Mutating a nanobody against holo-[acyl-carrier-protein] synthase

The starting design was a nanobody of 121 residues that sat against a largely helical surface of holo-[acyl-carrier-protein] synthase from Eubacteriales. It used all three of its binding loops, CDR1 to CDR3, and part of its framework. Every structure and binding effect described here was computed, and would need confirming by experiment.

Target sequence: MYPGVDVIEIERVEQAFKRQPKLVERLFTERECKALKGKAVQSYAARFAGKEAILKTLGSELPGLSWHDIEILTNPSGEPIVYLSSRAMAKVSVRGGSQVRVSLSHNRTQAMAFAILT

Starting nanobody: QVQLVETGGGLVQPGGSLRLSCTASGFTLSNYDMNWVRQAPGKGLEWLSGIDDASGLTYYADSVKGRFTISRDNAKNTLYLQMNSLQPDDTAVYFCARNKFRDILDEPEYWGQGTQVTVSS

Modelled complex:
Amino acid sequence: MYPGVDVIEIERVEQAFKRQPKLVERLFTERECKALKGKAVQSYAARFAGKEAILKTLGSELPGLSWHDIEILTNPSGEPIVYLSSRAMAKVSVRGGSQVRVSLSHNRTQAMAFAILT
Amino acid sequence: QVQLVETGGGLVQPGGSLRLSCTASGFTLSNYDMNWVRQAPGKGLEWLSGIDDASGLTYYADSVKGRFTISRDNAKNTLYLQMNSLQPDDTAVYFCARNKFRDILDEPEYWGQGTQVTVSS
């Protein structure tokens, strides 16, 4: 098992979206963008923290992955579900695992995520 | 040592075209998210286009979409911006810029010196 954790200030995410108008599409897949449409910036920040946490389970400074290689959606009960591209899944297999799970949370000022590769 | 060098700017008539180049050294271009940004006289920075590291996916600000094309040549470690249908309000200094490794939220950490593009009759 390999853990990953990330914490991010929501204001930092909000300011980044103002500076680069297409950043949302750059970070999130079309499916993720549809799921996030109309939600508060905290939801976007939590998803980004989720992607960072997942990347940390694969090992720091491991090149060859982009933001769209990791997709976080929800099932009908509201649980986050991680979908990985073929090349992200290859990295999981190199570490002896078969899946990644994530938990997301936020308060008024921060968003956080915990991920585990099993 | 990380370095970015832009070339290809100049004077062009309205409706004309230019191709900007950004040669990178000290790092592998395709390992980083890359950007083109411009600054018009008396204005702030305007993000124009980006290309993502491994995926090679491209993104454009609405103001340039359909007229500008970002691309890269990984063998030459060079980023390009093809600019078509140039208008006077495209007059600016154009920079290429590199984000931190796996941190696209912060402003880019390395910038070229910029190249002047002037669109005038």

Residues are numbered sequentially along each chain, not by an antibody scheme. The target's Arg26 formed a salt bridge with the binder's Asp52, and hydrogen bonds with the binder's Asn35 and the backbone of its Met34 and Ile51. In CDR3, Ile104 and Leu105 rested on mostly hydrophobic target residues, while Asp103 and Asp106 paired with target Arg12. From the framework, Trp47 lay against target Gln20 and Lys22, and Asp62 paired with that lysine. Each round mutated the best design so far, called the current lead.

Round 1 changed phenylalanine 101 to proline and isoleucine 104 to proline. Against the target, the pair made for a better predicted binder, which became the current lead. Binder Phe101 had touched target Glu61 and Pro63, whereas Pro101 found no lasting partner. Binder Pro104 kept the isoleucine's contacts with target Leu27 and Trp67, left Leu23 and Arg26, and reached Phe48. Elsewhere, binder Asp33 lost its hydrogen bond to target Trp67, and CDR2 eased away from target Gly64 and His68. Proline restricts the backbone and may have held CDR3 in a suitable shape, but neither mutation was tested alone.

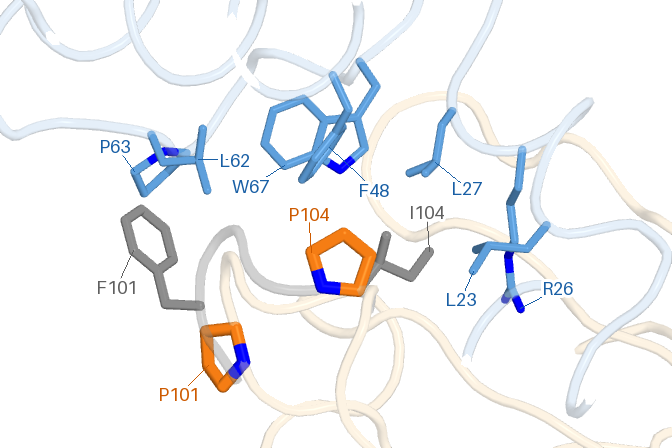
Isoleucine 104 to proline and phenylalanine 101 to proline near target Leu27, Phe48, Pro63 and Trp67, with old side chains in gray, new ones in orange and target residues in blue. In every panel, a dashed line is a polar contact in that particular model; the text follows the consensus of the predictions, so the two can differ.

Round 2 changed asparagine 35 to glutamine, and predicted binding went down. Binder Asn35 had hydrogen bonded to target Arg26, but glutamine only grazed target Gln20. The binder's Met34 and Ile51 also lost their backbone bonds to Arg26, although its Asp33 gained a salt bridge there. One extra methylene group apparently upset a closely fitted arrangement, and the asparagine stayed.

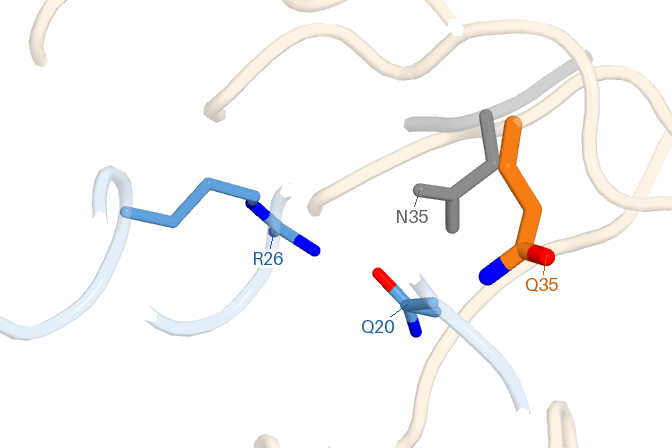
Asparagine 35 to glutamine, with target Gln20 and Arg26.

In round 3, introducing aspartate 33 to tryptophan raised predicted binding. The aspartate had only brushed target Arg26, while tryptophan lay against target Leu23, Arg26 and Trp67. Its broad ring probably covered nonpolar surface that a short acid could not, outweighing the loss of binder Met34's backbone bond to Arg26. This variant became the current lead.

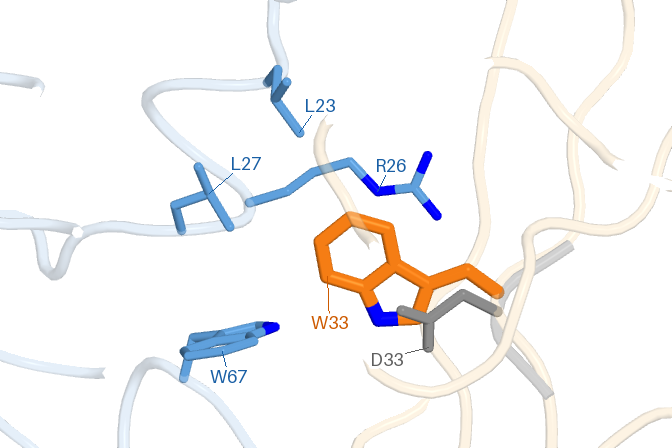
Aspartate 33 to tryptophan, with target Leu23, Arg26, Leu27 and Trp67.

The round 4 variant, isoleucine 51 to histidine with arginine 102 to lysine, showed far poorer predicted binding and was dropped. Binder position 51 lost its backbone bond to target Arg26, and neighboring Asp52 lost its salt bridge. In the current lead, binder Arg102 had paired with target Glu52; lysine instead bonded to the backbone of target Ser60 and touched Glu61 as well as Leu62. The broken salt bridges may have outweighed these and other new contacts, though either mutation could have been responsible.

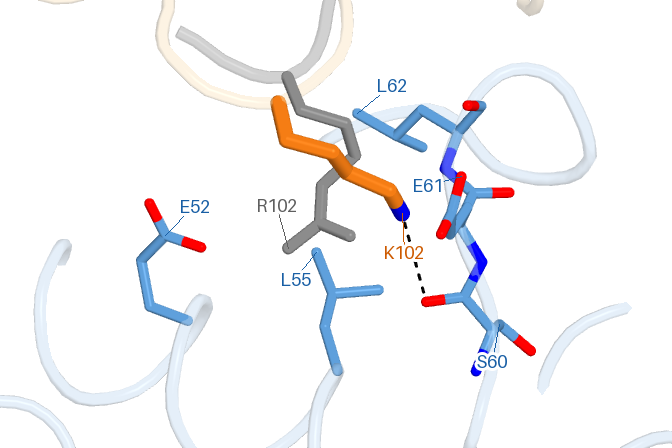
Arginine 102 to lysine, with target Glu52, Ser60, Glu61 and Leu62.

In round 5, asparagine 35 to histidine with glycine 50 to tryptophan was predicted to weaken binding greatly. Binder Asn35 had bonded to target Arg26, and Gly50 had just reached it. The variant could not be placed reliably on the target, so its contacts were unknown. Crowding around the arginine by the two rings was one possible cause. Neither mutation was kept.

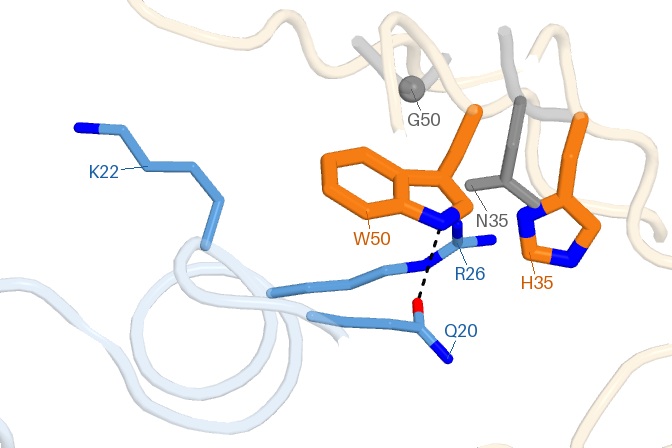
Glycine 50 to tryptophan and asparagine 35 to histidine, with target Gln20, Lys22 and Arg26.

In round 6, leucine 105 to glycine made for a far worse predicted binder. The leucine had nestled among target Ile8, Arg12, Val13, Ala16 and Phe48, with its backbone bonded to Arg19. No dependable complex emerged for the variant. Glycine presumably left this hydrophobic patch uncovered and may also have loosened the loop, so leucine remained.

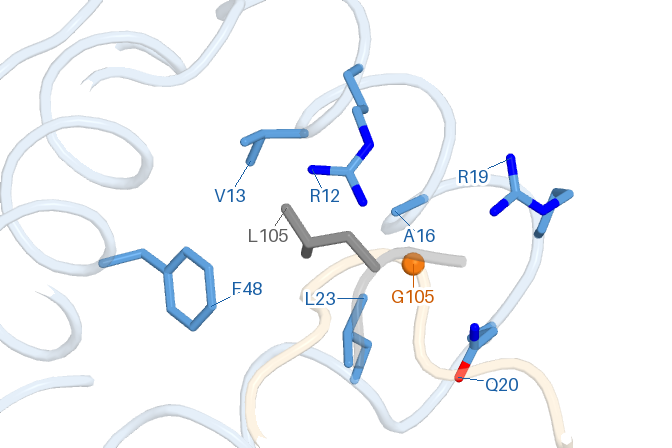
Leucine 105 to glycine, with target Val13, Ala16, Arg19 and Phe48.

Round 7 changed aspartate 103 to lysine, and predicted binding went up. By this stage binder Asp103 had only a marginal contact with target Arg12, and lysine made no persistent contact at all. The contacts therefore did not explain the gain. Lys103 joined Trp33 and the two prolines in the current lead.

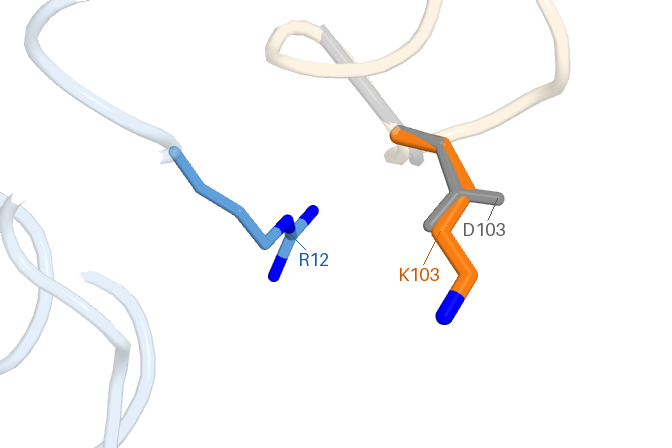
Aspartate 103 to lysine, with target Arg12.

In round 8, introducing leucine 57 to alanine left predicted binding about the same. Binder Leu57 had only skimmed target His68, and alanine had no regular partner, suggesting that this position contributed little. The current lead was retained.

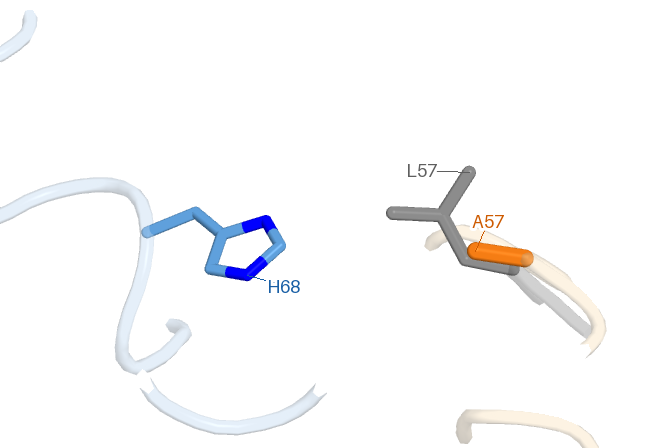
Leucine 57 to alanine, with target His68.

The round 9 variant, arginine 102 to histidine, showed essentially unchanged predicted binding. In the current lead, binder Arg102 now made only glancing contacts with target Glu52, Leu55, Leu62 and Trp67, while histidine settled against Leu62. The exchange seemed to trade one modest contribution for another, and it was not carried forward.

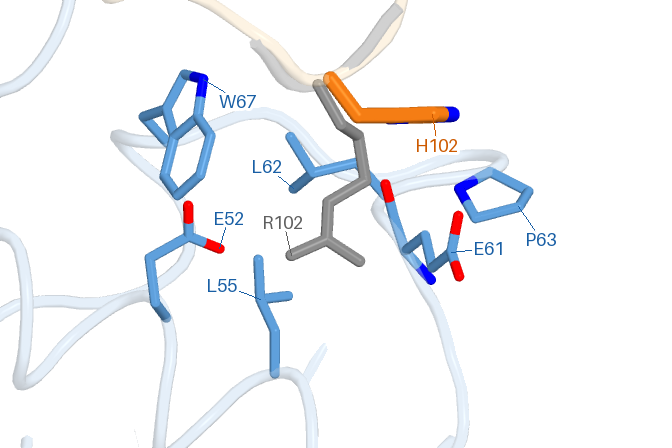
Arginine 102 to histidine, with target Glu52, Leu55, Leu62 and Trp67.

In round 10, leucine 105 to arginine was predicted to weaken binding sharply. Leucine had covered target Ile8, Val13, Ala16 and Phe48, and the variant gave no trustworthy binding arrangement. A positive charge probably suited neither this nonpolar patch nor the nearby target Arg12 and Arg19. The mutation was discarded.

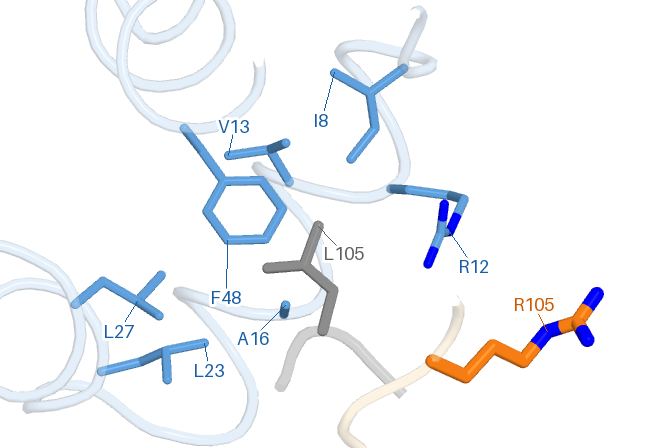
Leucine 105 to arginine, overlaid on the earlier design's pose, with target Ile8, Val13, Ala16 and Phe48.

In round 11, aspartate 52 to threonine with arginine 102 to phenylalanine made for a much worse predicted binder and was set aside. Neutral threonine could not keep the salt bridge to target Arg26. Binder Ile51 also lost its backbone bond, and Trp33 left target Leu23. The phenylalanine lay against target Glu61 and Leu62. Since position 102 had tolerated histidine, losing the aspartate was the likelier cause, though this was not isolated.

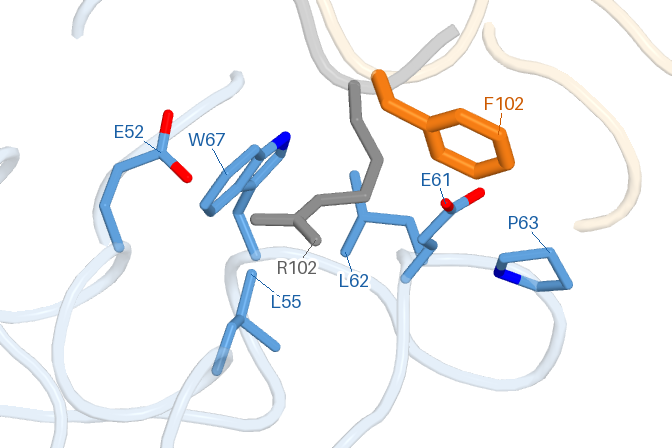
Arginine 102 to phenylalanine, with target Glu52, Glu61, Leu62 and Trp67.

Round 12 changed aspartate 52 to glutamate, and predicted binding fell. Despite carrying the same charge, the longer side chain scarcely met target Arg26, and both the salt bridge and binder Ile51's backbone bond disappeared. The placement of the carboxylate thus seemed to matter as well as its charge. Aspartate was kept.

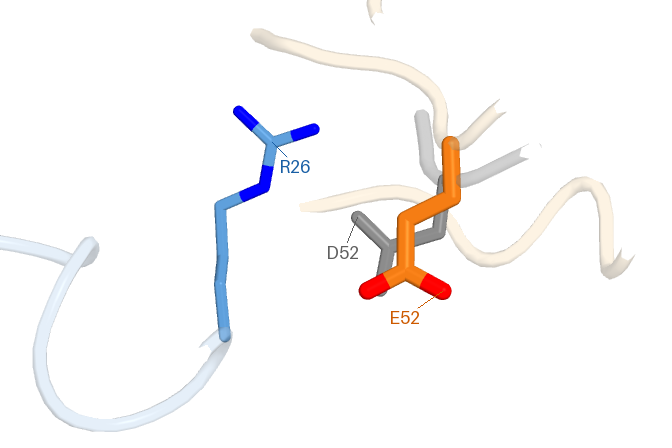
Aspartate 52 to glutamate, with target Arg26.

In round 13, introducing glycine 50 to glutamine lowered predicted binding. Where glycine had hardly touched target Arg26, glutamine hydrogen bonded to both it and target Gln20. However, binder Asn35 and Ile51 lost their bonds to Arg26, and binder Tyr59 left target Glu25. The added side chain appeared to displace more than it supplied, consistent with the crowding suspected in round 5. Glycine stayed.

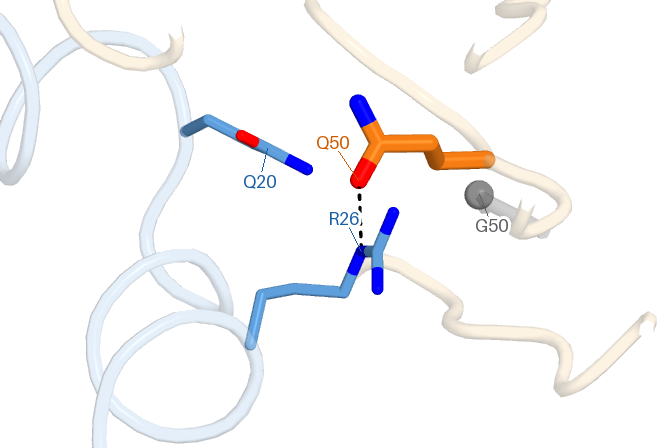
Glycine 50 to glutamine, with target Gln20 and Arg26.

The round 14 variant, tyrosine 59 to aspartate with glutamate 107 to aspartate, showed much poorer predicted binding. Binder Tyr59 had spanned target Glu25 and Arg26, but its replacement reached only the arginine. Binder Asp107 turned a simple contact with target Arg19 into a salt bridge, while binder Asp52 lost its bridge to Arg26. That loss, and an acid placed near target Glu25, may have outweighed the gains. The two effects could not be separated, and neither mutation was kept.

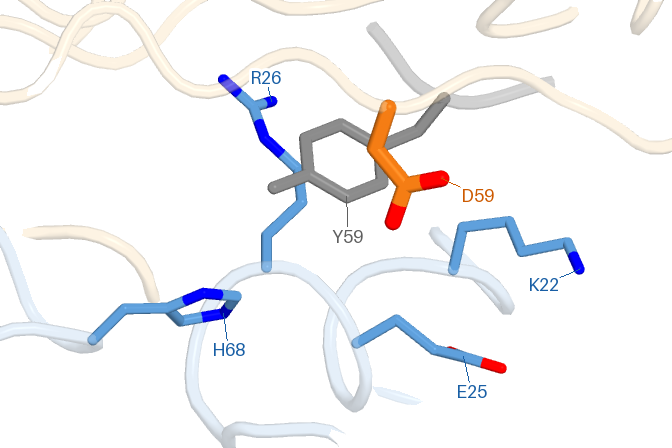
Tyrosine 59 to aspartate, with target Lys22, Glu25, Arg26 and His68.

In round 15, tryptophan 33 to glutamate was predicted to weaken binding. Glutamate formed a salt bridge with target Arg26 but gave up the ring's contacts with target Leu23 and Trp67, and binder Ile51 lost its backbone bond. As in round 3, nonpolar coverage seemed worth more here than a negative charge, and tryptophan remained.

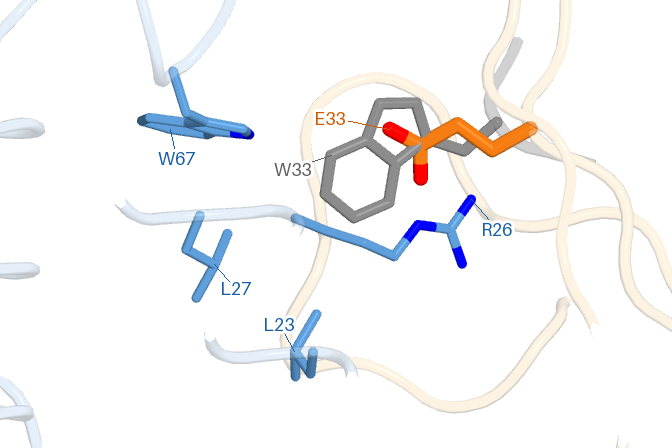
Tryptophan 33 to glutamate, with target Leu23, Arg26, Leu27 and Trp67.

In round 16, asparagine 35 to tyrosine with leucine 105 to tyrosine made for a far worse predicted binder. Binder Tyr35 bonded to target Gln20 and Arg26, but the binder lost its Ile51 backbone bond and its aromatic contacts with target Lys22 and Glu25. Binder Tyr105 kept target Ile8 and Phe48 and touched Arg12, but no longer met Val13 or Ala16. Either ring may have been too bulky for its site, and the current lead stood.

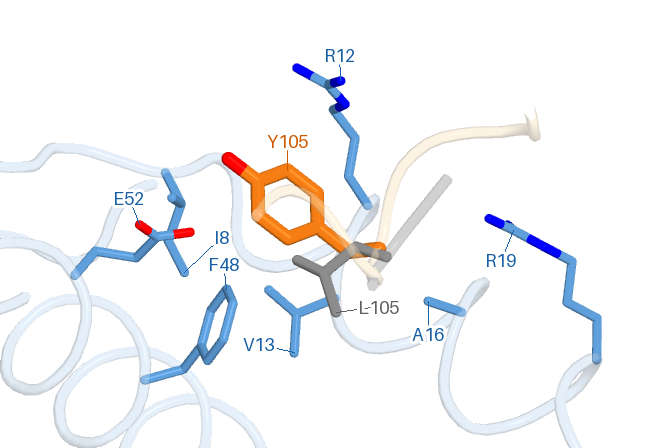
Leucine 105 to tyrosine, with target Ile8, Arg12, Val13, Ala16 and Phe48.

Round 17 changed tyrosine 59 to threonine and leucine 105 to aspartate, and predicted binding went down. Threonine kept target Arg26 but lost Glu25. Binder Asp105 paired with target Arg12 and still touched Phe48, yet left Ile8, Val13 and Ala16. The backbone bond to Arg26 shifted from binder Ile51 to Met34. The new salt bridge may have partly offset the lost hydrophobic contact, though the paired mutations left this uncertain. Neither was adopted.

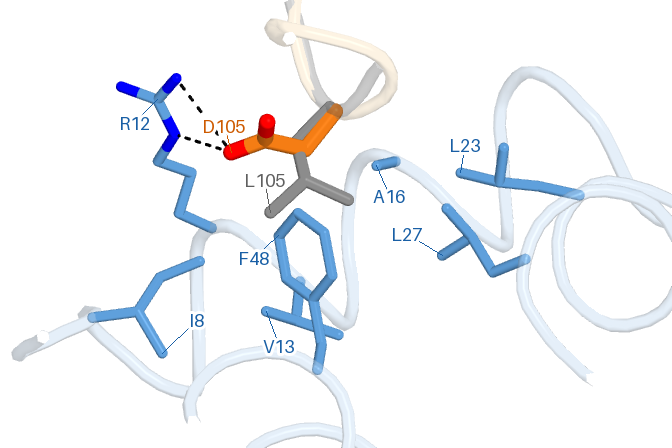
Leucine 105 to aspartate, with target Ile8, Arg12, Val13, Ala16 and Phe48.

The best design overall was the lead from round 7, predicted to bind far better than the start and modelled with a confident interface. It carried aspartate 33 to tryptophan, phenylalanine 101 to proline, aspartate 103 to lysine and isoleucine 104 to proline.

Final nanobody: QVQLVETGGGLVQPGGSLRLSCTASGFTLSNYWMNWVRQAPGKGLEWLSGIDDASGLTYYADSVKGRFTISRDNAKNTLYLQMNSLQPDDTAVYFCARNKPRKPLDEPEYWGQGTQVTVSS

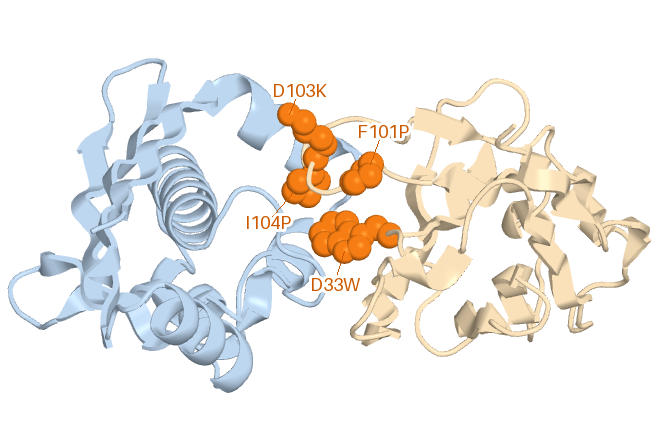
The whole final complex, with the target in pale blue, the binder in pale orange and the side chains that differ from the start as orange spheres.

The predictions favored a binder that fitted closely around target Arg26, with a short acid at position 52, a short amide at 35, glycine at 50 and a backbone hydrogen bond from 51. Every variant that lost that backbone bond was predicted to bind more weakly. They also favored nonpolar cover: a large aromatic ring at binder position 33 against target Leu23 and Trp67, and leucine at 105 among target Ile8, Val13, Ala16 and Phe48. Binder Pro104, against target Leu27, Phe48 and Trp67, was favored together with Pro101. The binder's Trp47, Tyr59, Asp62, Asp106 and Glu107 completed the interface, though none was tested alone, while positions 57, 102 and 103 offered some freedom. The changes to avoid, by these predictions, were enlarging the binder's residues at 35, 50 or 52, replacing Leu105 with glycine or a charged side chain, and adding a hydrogen bond or salt bridge at the expense of the existing fit around target Arg26.